# Side-chain replacements in a minibinder against a nitrogen regulatory protein

This site on a nitrogen regulatory protein from Pseudomonadota mixes two kinds of chemistry. Leucine, isoleucine and phenylalanine side chains offer nonpolar surface, but they lie among arginines, histidines and acidic residues. A binder has to cover the former while accommodating the latter. The structures and binding effects described here are plausible, but all are computed and none is measured.

Target sequence: MLLIDLLTPHRTAVGVNVSSKKRLLERLAADLAEGQGEAVQQAIFESLFAREKLGSTGLGRGVAIPHGRTPGLHSAVGAFLRLSEAVDFNAIDGTPVDLIFALAVPEHFSHQHLILLSQLAEMFGDADFCQRLRAIPDSAGLYALLAEWQLTHAAA

Starting binder, 84 residues: MKISKLIKKMYKDAKKLLKKAKKKVKKKRKKGKVTKKDIKLLAELMLFFDMIQYIRKEGKPDDKELIKIISKFLLSLKKKSLKQ

Folding the sequences together gives this model.
């Protein structure tokens, strides 16, 4: 399972405007739920919100990885957003976040989730790559750059 | 060692490493010295700790192979933390 397998072009966006951390989580839940209905969207939001209350998923340098275990999901789904203006996320380094990879996972655990965690950490630990993500002019380019990263960092 | 005892030990170790990584980032932020390796390690520890917390509190994995993979990953995180 690869990070790119969790994304679609529709769940990859630039130019996103949100006014707060809560509004960001609401937008992420809407994107992650894509076509699955309001009940799924609410469950995803609640799982993201509950996880954030345990401690911010803002990693520093403007990146965050909101995530949650969502009842009723059958497979993991991801969304990637780049915000027009960074939002306060209570990140450990005090930096507002503008690069967001959100992940909603089923309640069951698998070693595929370890592979995803490793890939996320590798991607967001690469400051040069994060700057490239910030420079991309549109959503299609952002998705293409993420796919390119995956090809050069392919894991089984 | 029983699987439940191993999971408890991994939880304690992961919690300790995450706390240490957070303190290091917080201190280095004051000096403007946070590196990409610091952020990568913090991300890995945060996600790993959440996973172990879930397994400890809610899941009882029957999959001994998964526990071995998790244990090896924790060992790699310990090595990374010592090198910083």
């Amino acid at each position: 399972m690869l990070l790119i397998d969790l994304l679609t072009p529709h769940r990859t966006a630039v130019g996103v405007n949100v006014s707060s951390k809560k509004r960001l989580l609401e937008r992420l839940a809407a994107d992650l739920a894509e076509g699955q209905g309001e009940a799924v969207q609410q469950a995803i939001f609640e799982s993201l919100f509950a996880r954030e209350k345990l401690g911010s998923t803002g990693l520093g340098r403007g990146v965050a990885i909101p995530h949650g275990r969502t009842p009723g999901l059958h497979s993991a789904v991801g969304a990637f957003l780049r915000l027009s203006e960074a939002v306060d996320f209570n990140a450990i380094d005090g930096t507002p976040v503008d690069l967001i990879f959100a992940l909603a996972v089923p309640e069951h655990f698998s070693h595929q989730h370890l592979i995803l965690l490793s890939q996320l950490a590798e991607m967001f630990g690469d400051a040069d790559f994060c700057q490239r993500l910030r420079a991309i002019p549109d959503s299609a380019g952002l998705y293409a750059l993420l796919a390119e990263w995956q090809l050069t960092h392919a894991a089984a | 060692m029983k699987i439940s005892k191993l999971i408890k030990k991994m939880y304690k170790d992961a919690k300790k490493l995450l706390k240490k990584a957070k303190k290091k980032v917080k201190k280095k932020r004051k000096k403007g010295k946070v590196t990409k390796k610091d952020i990568k390690l913090l991300a890995e520890l945060m996600l790993f700790f959440d996973m172990i917390q879930y397994i400890r509190k809610e899941g009882k994995p029957d999959d001994k192979e998964l526990i071995k993979i998790i244990s090896k990953f924790l060992l790699s995180l310990k090595k990374k933390s010592l090198k910083q």

The binder has three helices, and the second supplies most of the starting interface. Each mutant is built from, and compared with, the best design so far, called the working design.

## E44->D + I55->L + I69->M

In the binder's second helix, E44 rests against target A121 and I55 against target F109. I69, in the third helix, touches target H111 and L114. Together, the replacements appear in the prediction to impair binding. The mutant cannot be placed reliably on the target, so its contacts and the replacement responsible are unknown. It is set aside.

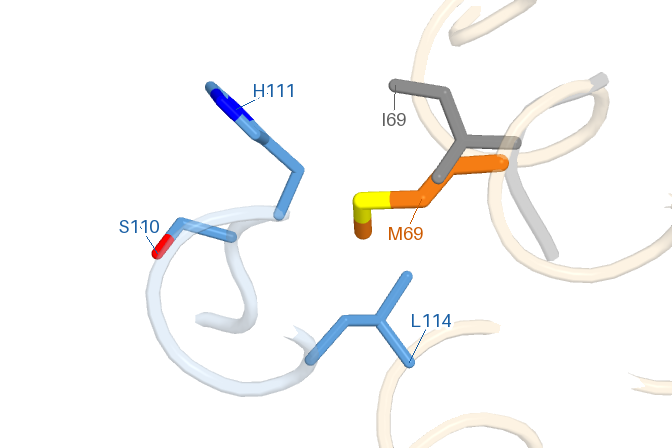
I69->M is overlaid on the earlier pose near target S110, H111 and L114, with the old side chain gray, the new one orange and target residues blue, as in all close-ups. Only one of the repeated predictions is pictured each time, with dashes for its possible hydrogen bonds; the text goes by what most predictions agree on, which may be fewer bonds.

## Y54->H + K60->I

Binder Y54, in the second helix, lies against target R69 and hydrogen-bonds to the backbone of target E107. Binder K60, in a loop, has no lasting target contact. Applied to the working design, the pair is predicted to be binding-neutral. H54 preserves both interactions, probably because it is also a ring capable of hydrogen bonding, and I60 stays off the target. Neither is kept.

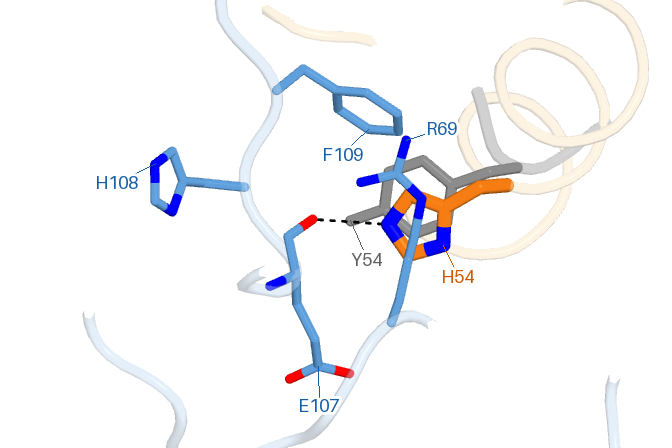
Y54->H is shown with target R69, E107, H108 and F109.

## D50->Q

Binder D50, in the second helix, forms a salt bridge with target R51 and a hydrogen bond with target H67. The computed effect of this replacement on binding is a reduction, and it is discarded. No dependable pose emerges. Glutamine is both uncharged and longer than aspartate, and either difference could upset the polar pairing.

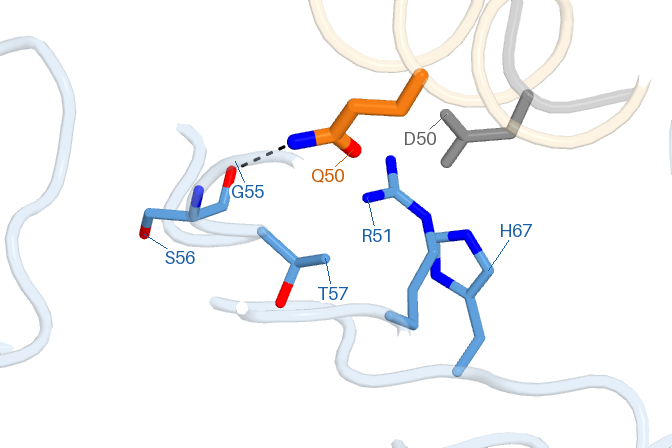
D50->Q is shown with target R51, T57 and H67.

## K22->V + T35->Y + D50->W

Binder K22, in the first helix, contacts target I92, loop residue T35 grazes target R61, and D50 pairs with target R51 and H67. For predicted binding, this combination is harmful, and it is dropped. Its placement is uncertain. Exchanging a small acid for a bulky indole is a likely cause, given the preceding mutant, although the other replacements may contribute.

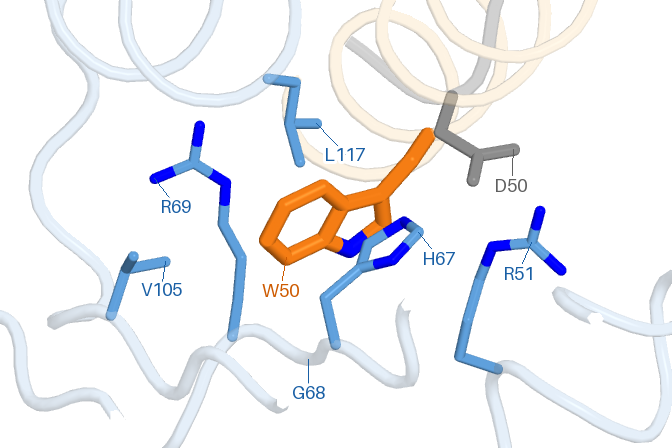
D50->W is shown with target R51, H67, R69 and L117.

## L42->F + L66->S

Binder L42, in the second helix, touches target I92, while L66, in the third, sits against target F109 and H111. The pair appears to improve modelled binding and enters the working design. F42 retains the I92 contact, and S66 hydrogen-bonds to H111. Elsewhere, binder K36 reaches target G125 and binder F73 reaches target S118. These additions may account for the gain, but neither replacement can be credited alone.

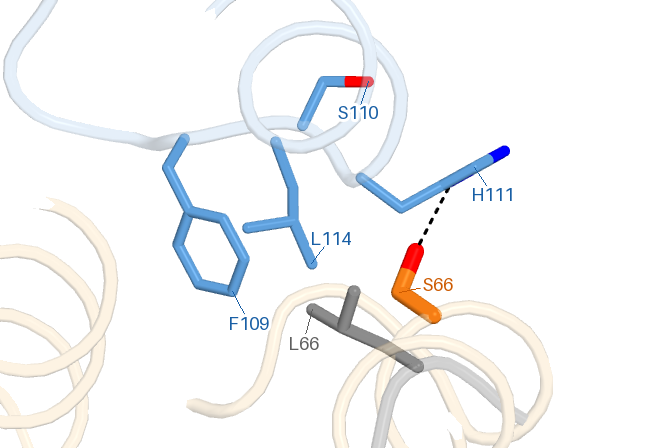
L66->S is shown with target F109, S110, H111 and L114.

## A43->I

Binder A43, in the second helix, presents only a methyl group to target L59. Applied to the working design, isoleucine strongly favors predicted binding and is retained. I43 contacts target L59, A121 and F124, which suggests that it fills nonpolar space that alanine leaves empty. Binder R29 also moves its hydrogen bonding from the target backbone at I92 and D93 to that at L59.

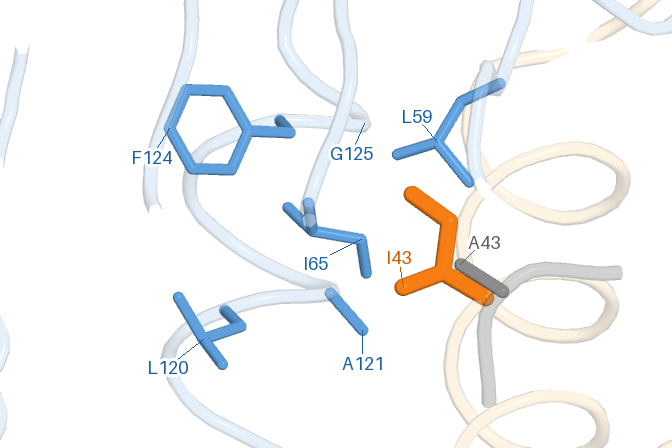
A43->I is shown with target L59, I65, A121 and F124.

## I39->L + K80->E

Binder I39, early in the second helix, touches target G125. K80, late in the third, makes no persistent target contact. The predicted effect on binding, judged against the working design, is a reduction, so the pair is rejected. L39 still touches G125, and E80 remains off the target. Binder R29 and Y54 lose hydrogen bonds to target L59 and E107, respectively, while binder S66 regains one to target H111. The contacts do not reveal which replacement is at fault.

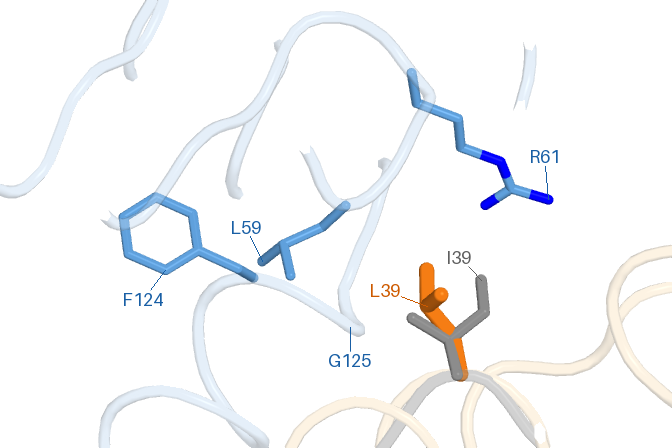
I39->L is shown with target L59, R61, F124 and G125.

## K22->L + R29->Q + E44->Q + P61->E

In the first helix, binder K22 contacts target I92, and R29 forms a salt bridge with target D93 and a hydrogen bond to the target L59 backbone. Binder E44 lies against target L117 and A121, and loop residue P61 against target F109. For computed binding, the set is very harmful and is abandoned. It yields no trustworthy pose. Losing the arginine's polar interactions is one possible cause among several.

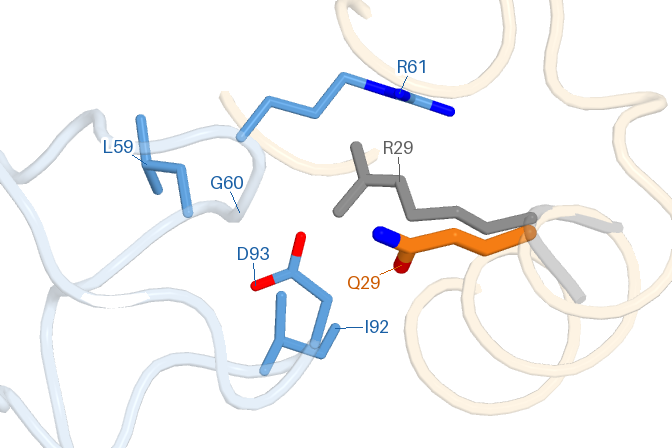
R29->Q is overlaid on the earlier pose near target L59, R61, I92 and D93.

## I43->E + E44->D

Binder I43 sits against target L59, A121 and F124, and its neighbor E44 against target L117 and A121. The pair appears to impair predicted binding severely and is not kept. The binder shifts: E43 holds on to L59 and forms a salt bridge with target R61 but leaves A121 and F124, while D44 loses steady contact. A carboxylate probably suits this nonpolar patch poorly, even with a charged partner nearby, though D44 may share the blame.

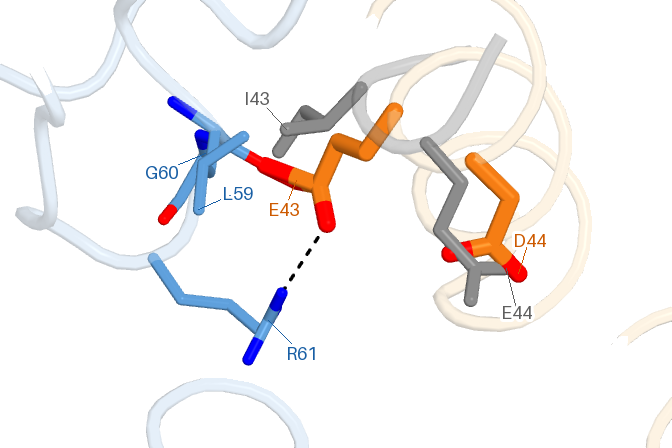
I43->E + E44->D is shown near target L59, G60 and R61, with the old binder overlaid on the new pose.

## T35->S + S66->F + I69->A

Binder T35 has no stable target contact at this stage. In the third helix, S66 touches target F109 and I69 touches target H111. Applied to the working design, the replacements favor computed binding, and all are adopted. F66 spreads across target F109, S110, H111 and L114, A69 still meets H111, and S35 stays clear. Binder Y54 and I55 also come against F109. Broader packing by the new ring, perhaps with room provided by alanine, is a plausible but untested explanation.

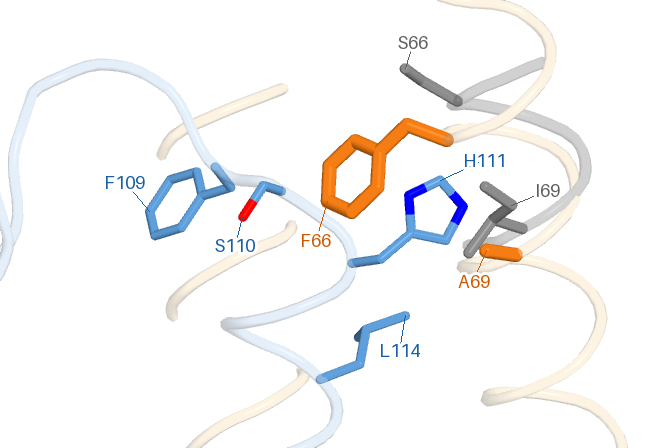
S66->F + I69->A is shown with target F109, S110, H111 and L114.

## D50->E + F73->L

Binder D50 maintains its pairing with target R51 and H67, and F73, in the third helix, rests on target L114. The predicted effect on binding is a large reduction, and the mutant is discarded. Its pose is unresolved. Glutamate preserves the charge, so the result hints that side-chain length matters at position 50, but removal of the F73 ring could also be responsible.

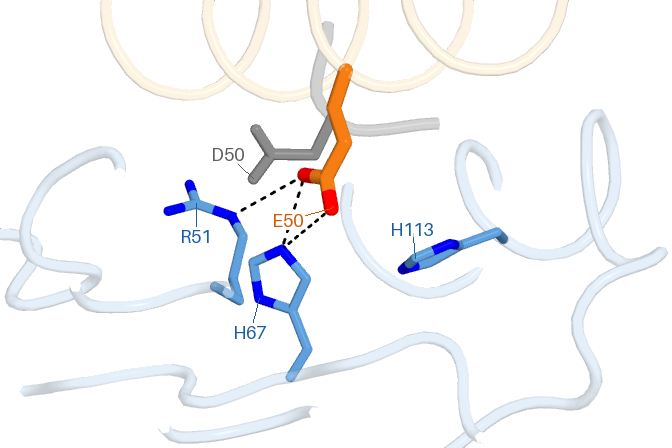
D50->E is shown with target R51, H67 and H113.

## R29->G + M51->L + L82->A

Binder R29 contacts target D93, and M51, in the second helix, spans target F109, H113 and L114. Binder L82, near the C terminus, has no steady contact. For modelled binding, this set is very harmful and is rejected. G29 and A82 do not engage the target, L51 keeps only H113, and binder F66 loses target L114. Branched leucine may lack methionine's reach, and glycine may destabilize the first helix.

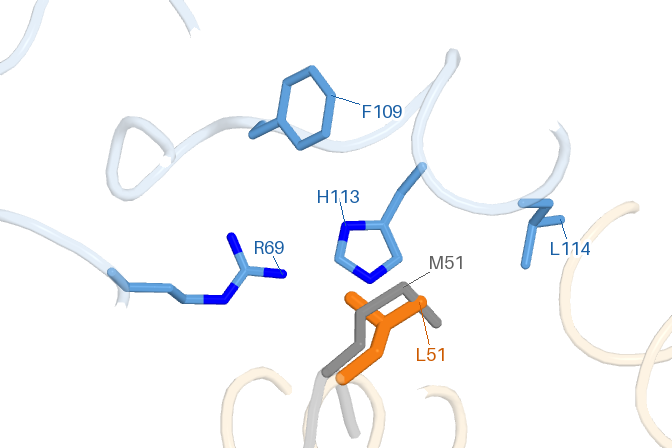
M51->L is shown with target F109, H113 and L114.

## R29->G + Y54->H

Binder R29 lies against target D93, and Y54 against target R69 and F109. The pair appears to impair predicted binding and is dropped. H54 keeps both neighbors and hydrogen-bonds to R69, whereas G29 loses contact. Since Y54->H is tolerated in an earlier mutant, R29->G is the likelier cause.

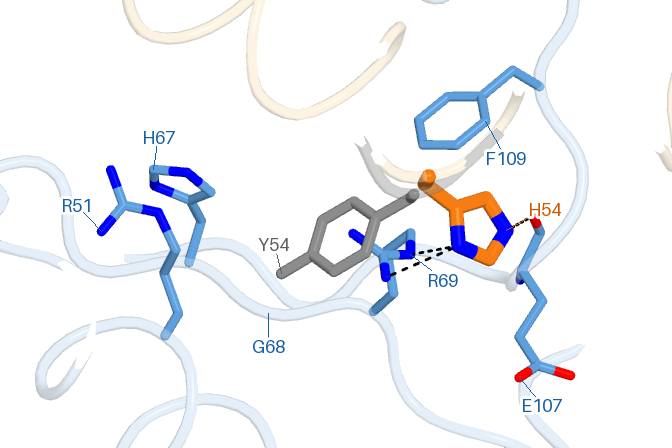
Y54->H is shown with target R69, E107 and F109.

## P61->A

Binder P61, in the loop between the second and third helices, now has no consistent target contact. Applied to the working design, alanine is binding-neutral in the prediction. It also stays off the target, and the loop apparently does not depend on proline's rigidity. The working design is unchanged.

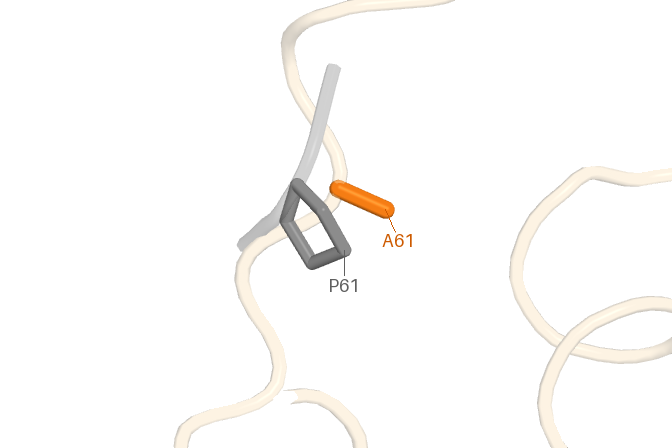
P61->A is shown with no target residue close enough to draw.

## K40->I + E44->M

In the second helix, binder K40 touches target A121 and forms a salt bridge with target E122, while E44 also touches A121. The computed effect on binding is a reduction, so neither replacement is retained. I40 contacts target A121, E122 and G125, and M44 contacts target S118 and A121. The salt bridge is gone, however, and binder L47, M51 and I55 lose packing. Added nonpolar surface seems a poor exchange for charge pairing here.

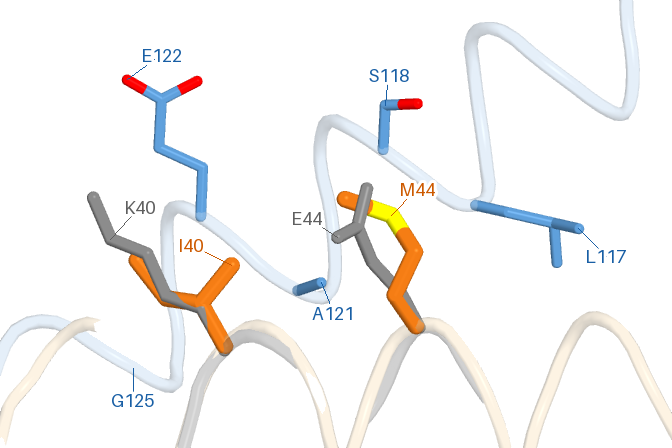
K40->I + E44->M is shown with target S118, A121, E122 and G125.

## K36->G

Binder K36, at the start of the second helix, touches target G125 and forms a salt bridge with target D126. For predicted binding, its replacement is inconsequential, and the working design stands. G36 only brushes target R61 and G125, and nearby packing rearranges. The salt bridge may be too exposed to contribute much, or the repacking may offset its loss.

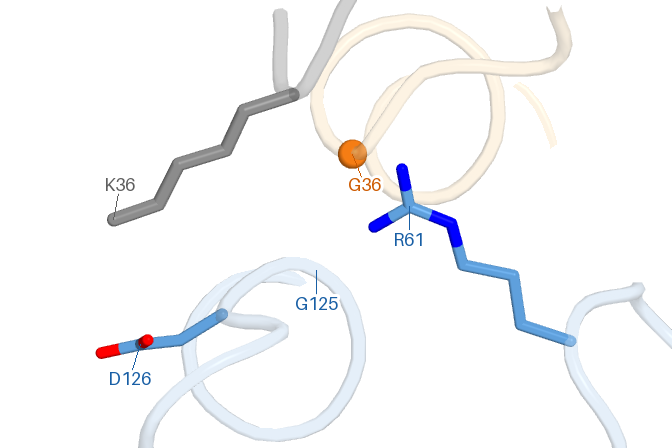
K36->G is shown with target R61, G125 and D126.

## K36->G + I39->L + F42->L + I70->L

Binder K36 pairs with target D126, I39 touches target G125, and F42 rests on target L59 and I92. In the third helix, I70 only skims target L114. The combination appears to improve modelled binding and is adopted. L39 now contacts target L59, G60, R61, V63 and F124, L42 keeps its predecessor's partners, and L70 settles on L114. Because I39->L also occurs in a poorer mutant, any benefit from it may depend on context, such as space opened by G36 or L42.

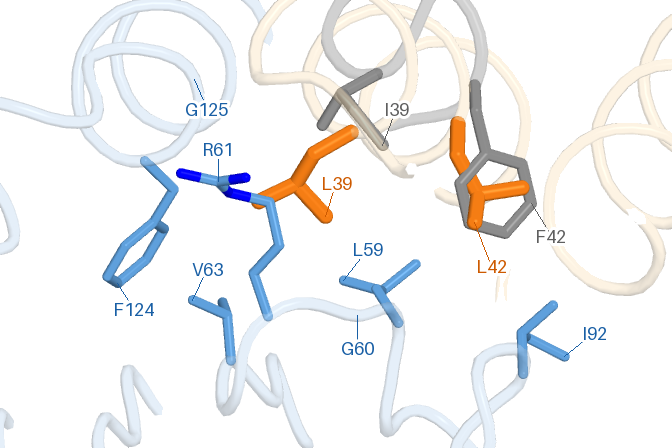
I39->L + F42->L is shown with target L59, R61, V63, I92 and F124.

## The final design and what the site favors

The last mutant is the best overall, with a confidently modelled interface and much better predicted binding than the start. It carries T35->S + K36->G + I39->L + A43->I + L66->F + I69->A + I70->L, and position 42 has returned to leucine.

Final sequence: MKISKLIKKMYKDAKKLLKKAKKKVKKKRKKGKVSGKDLKLLIELMLFFDMIQYIRKEGKPDDKEFIKALSKFLLSLKKKSLKQ

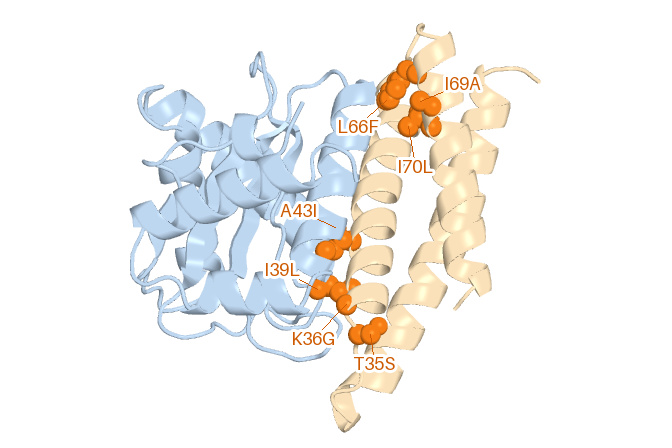
The final complex is shown with the target pale blue, the binder pale orange and side chains that differ from the start as orange spheres.

The predictions favor nonpolar side chains over two patches. On the first, around target L59, I65, I92, A121 and F124, the best-supported choice is isoleucine at binder position 43, accompanied by leucines at 39 and 42. On the second, around target F109, H111, L114 and L117, the final binder places M51, F66, L70 and F73, with a small alanine at 69. The evidence for these supporting residues comes only from combined replacements.

Among polar contacts, the predictions favor a short acid at binder position 50, facing target R51 and H67. Less directly, they support binder K40 opposite target E122 and binder R29 beside target D93. Tyrosine or histidine appears acceptable at binder position 54, against target R69, while K36 and P61 are individually dispensable. The predictions argue against a charge at position 43, a longer or neutral side chain at 50, glycine at 29, and nonpolar replacements for K40 and E44 together.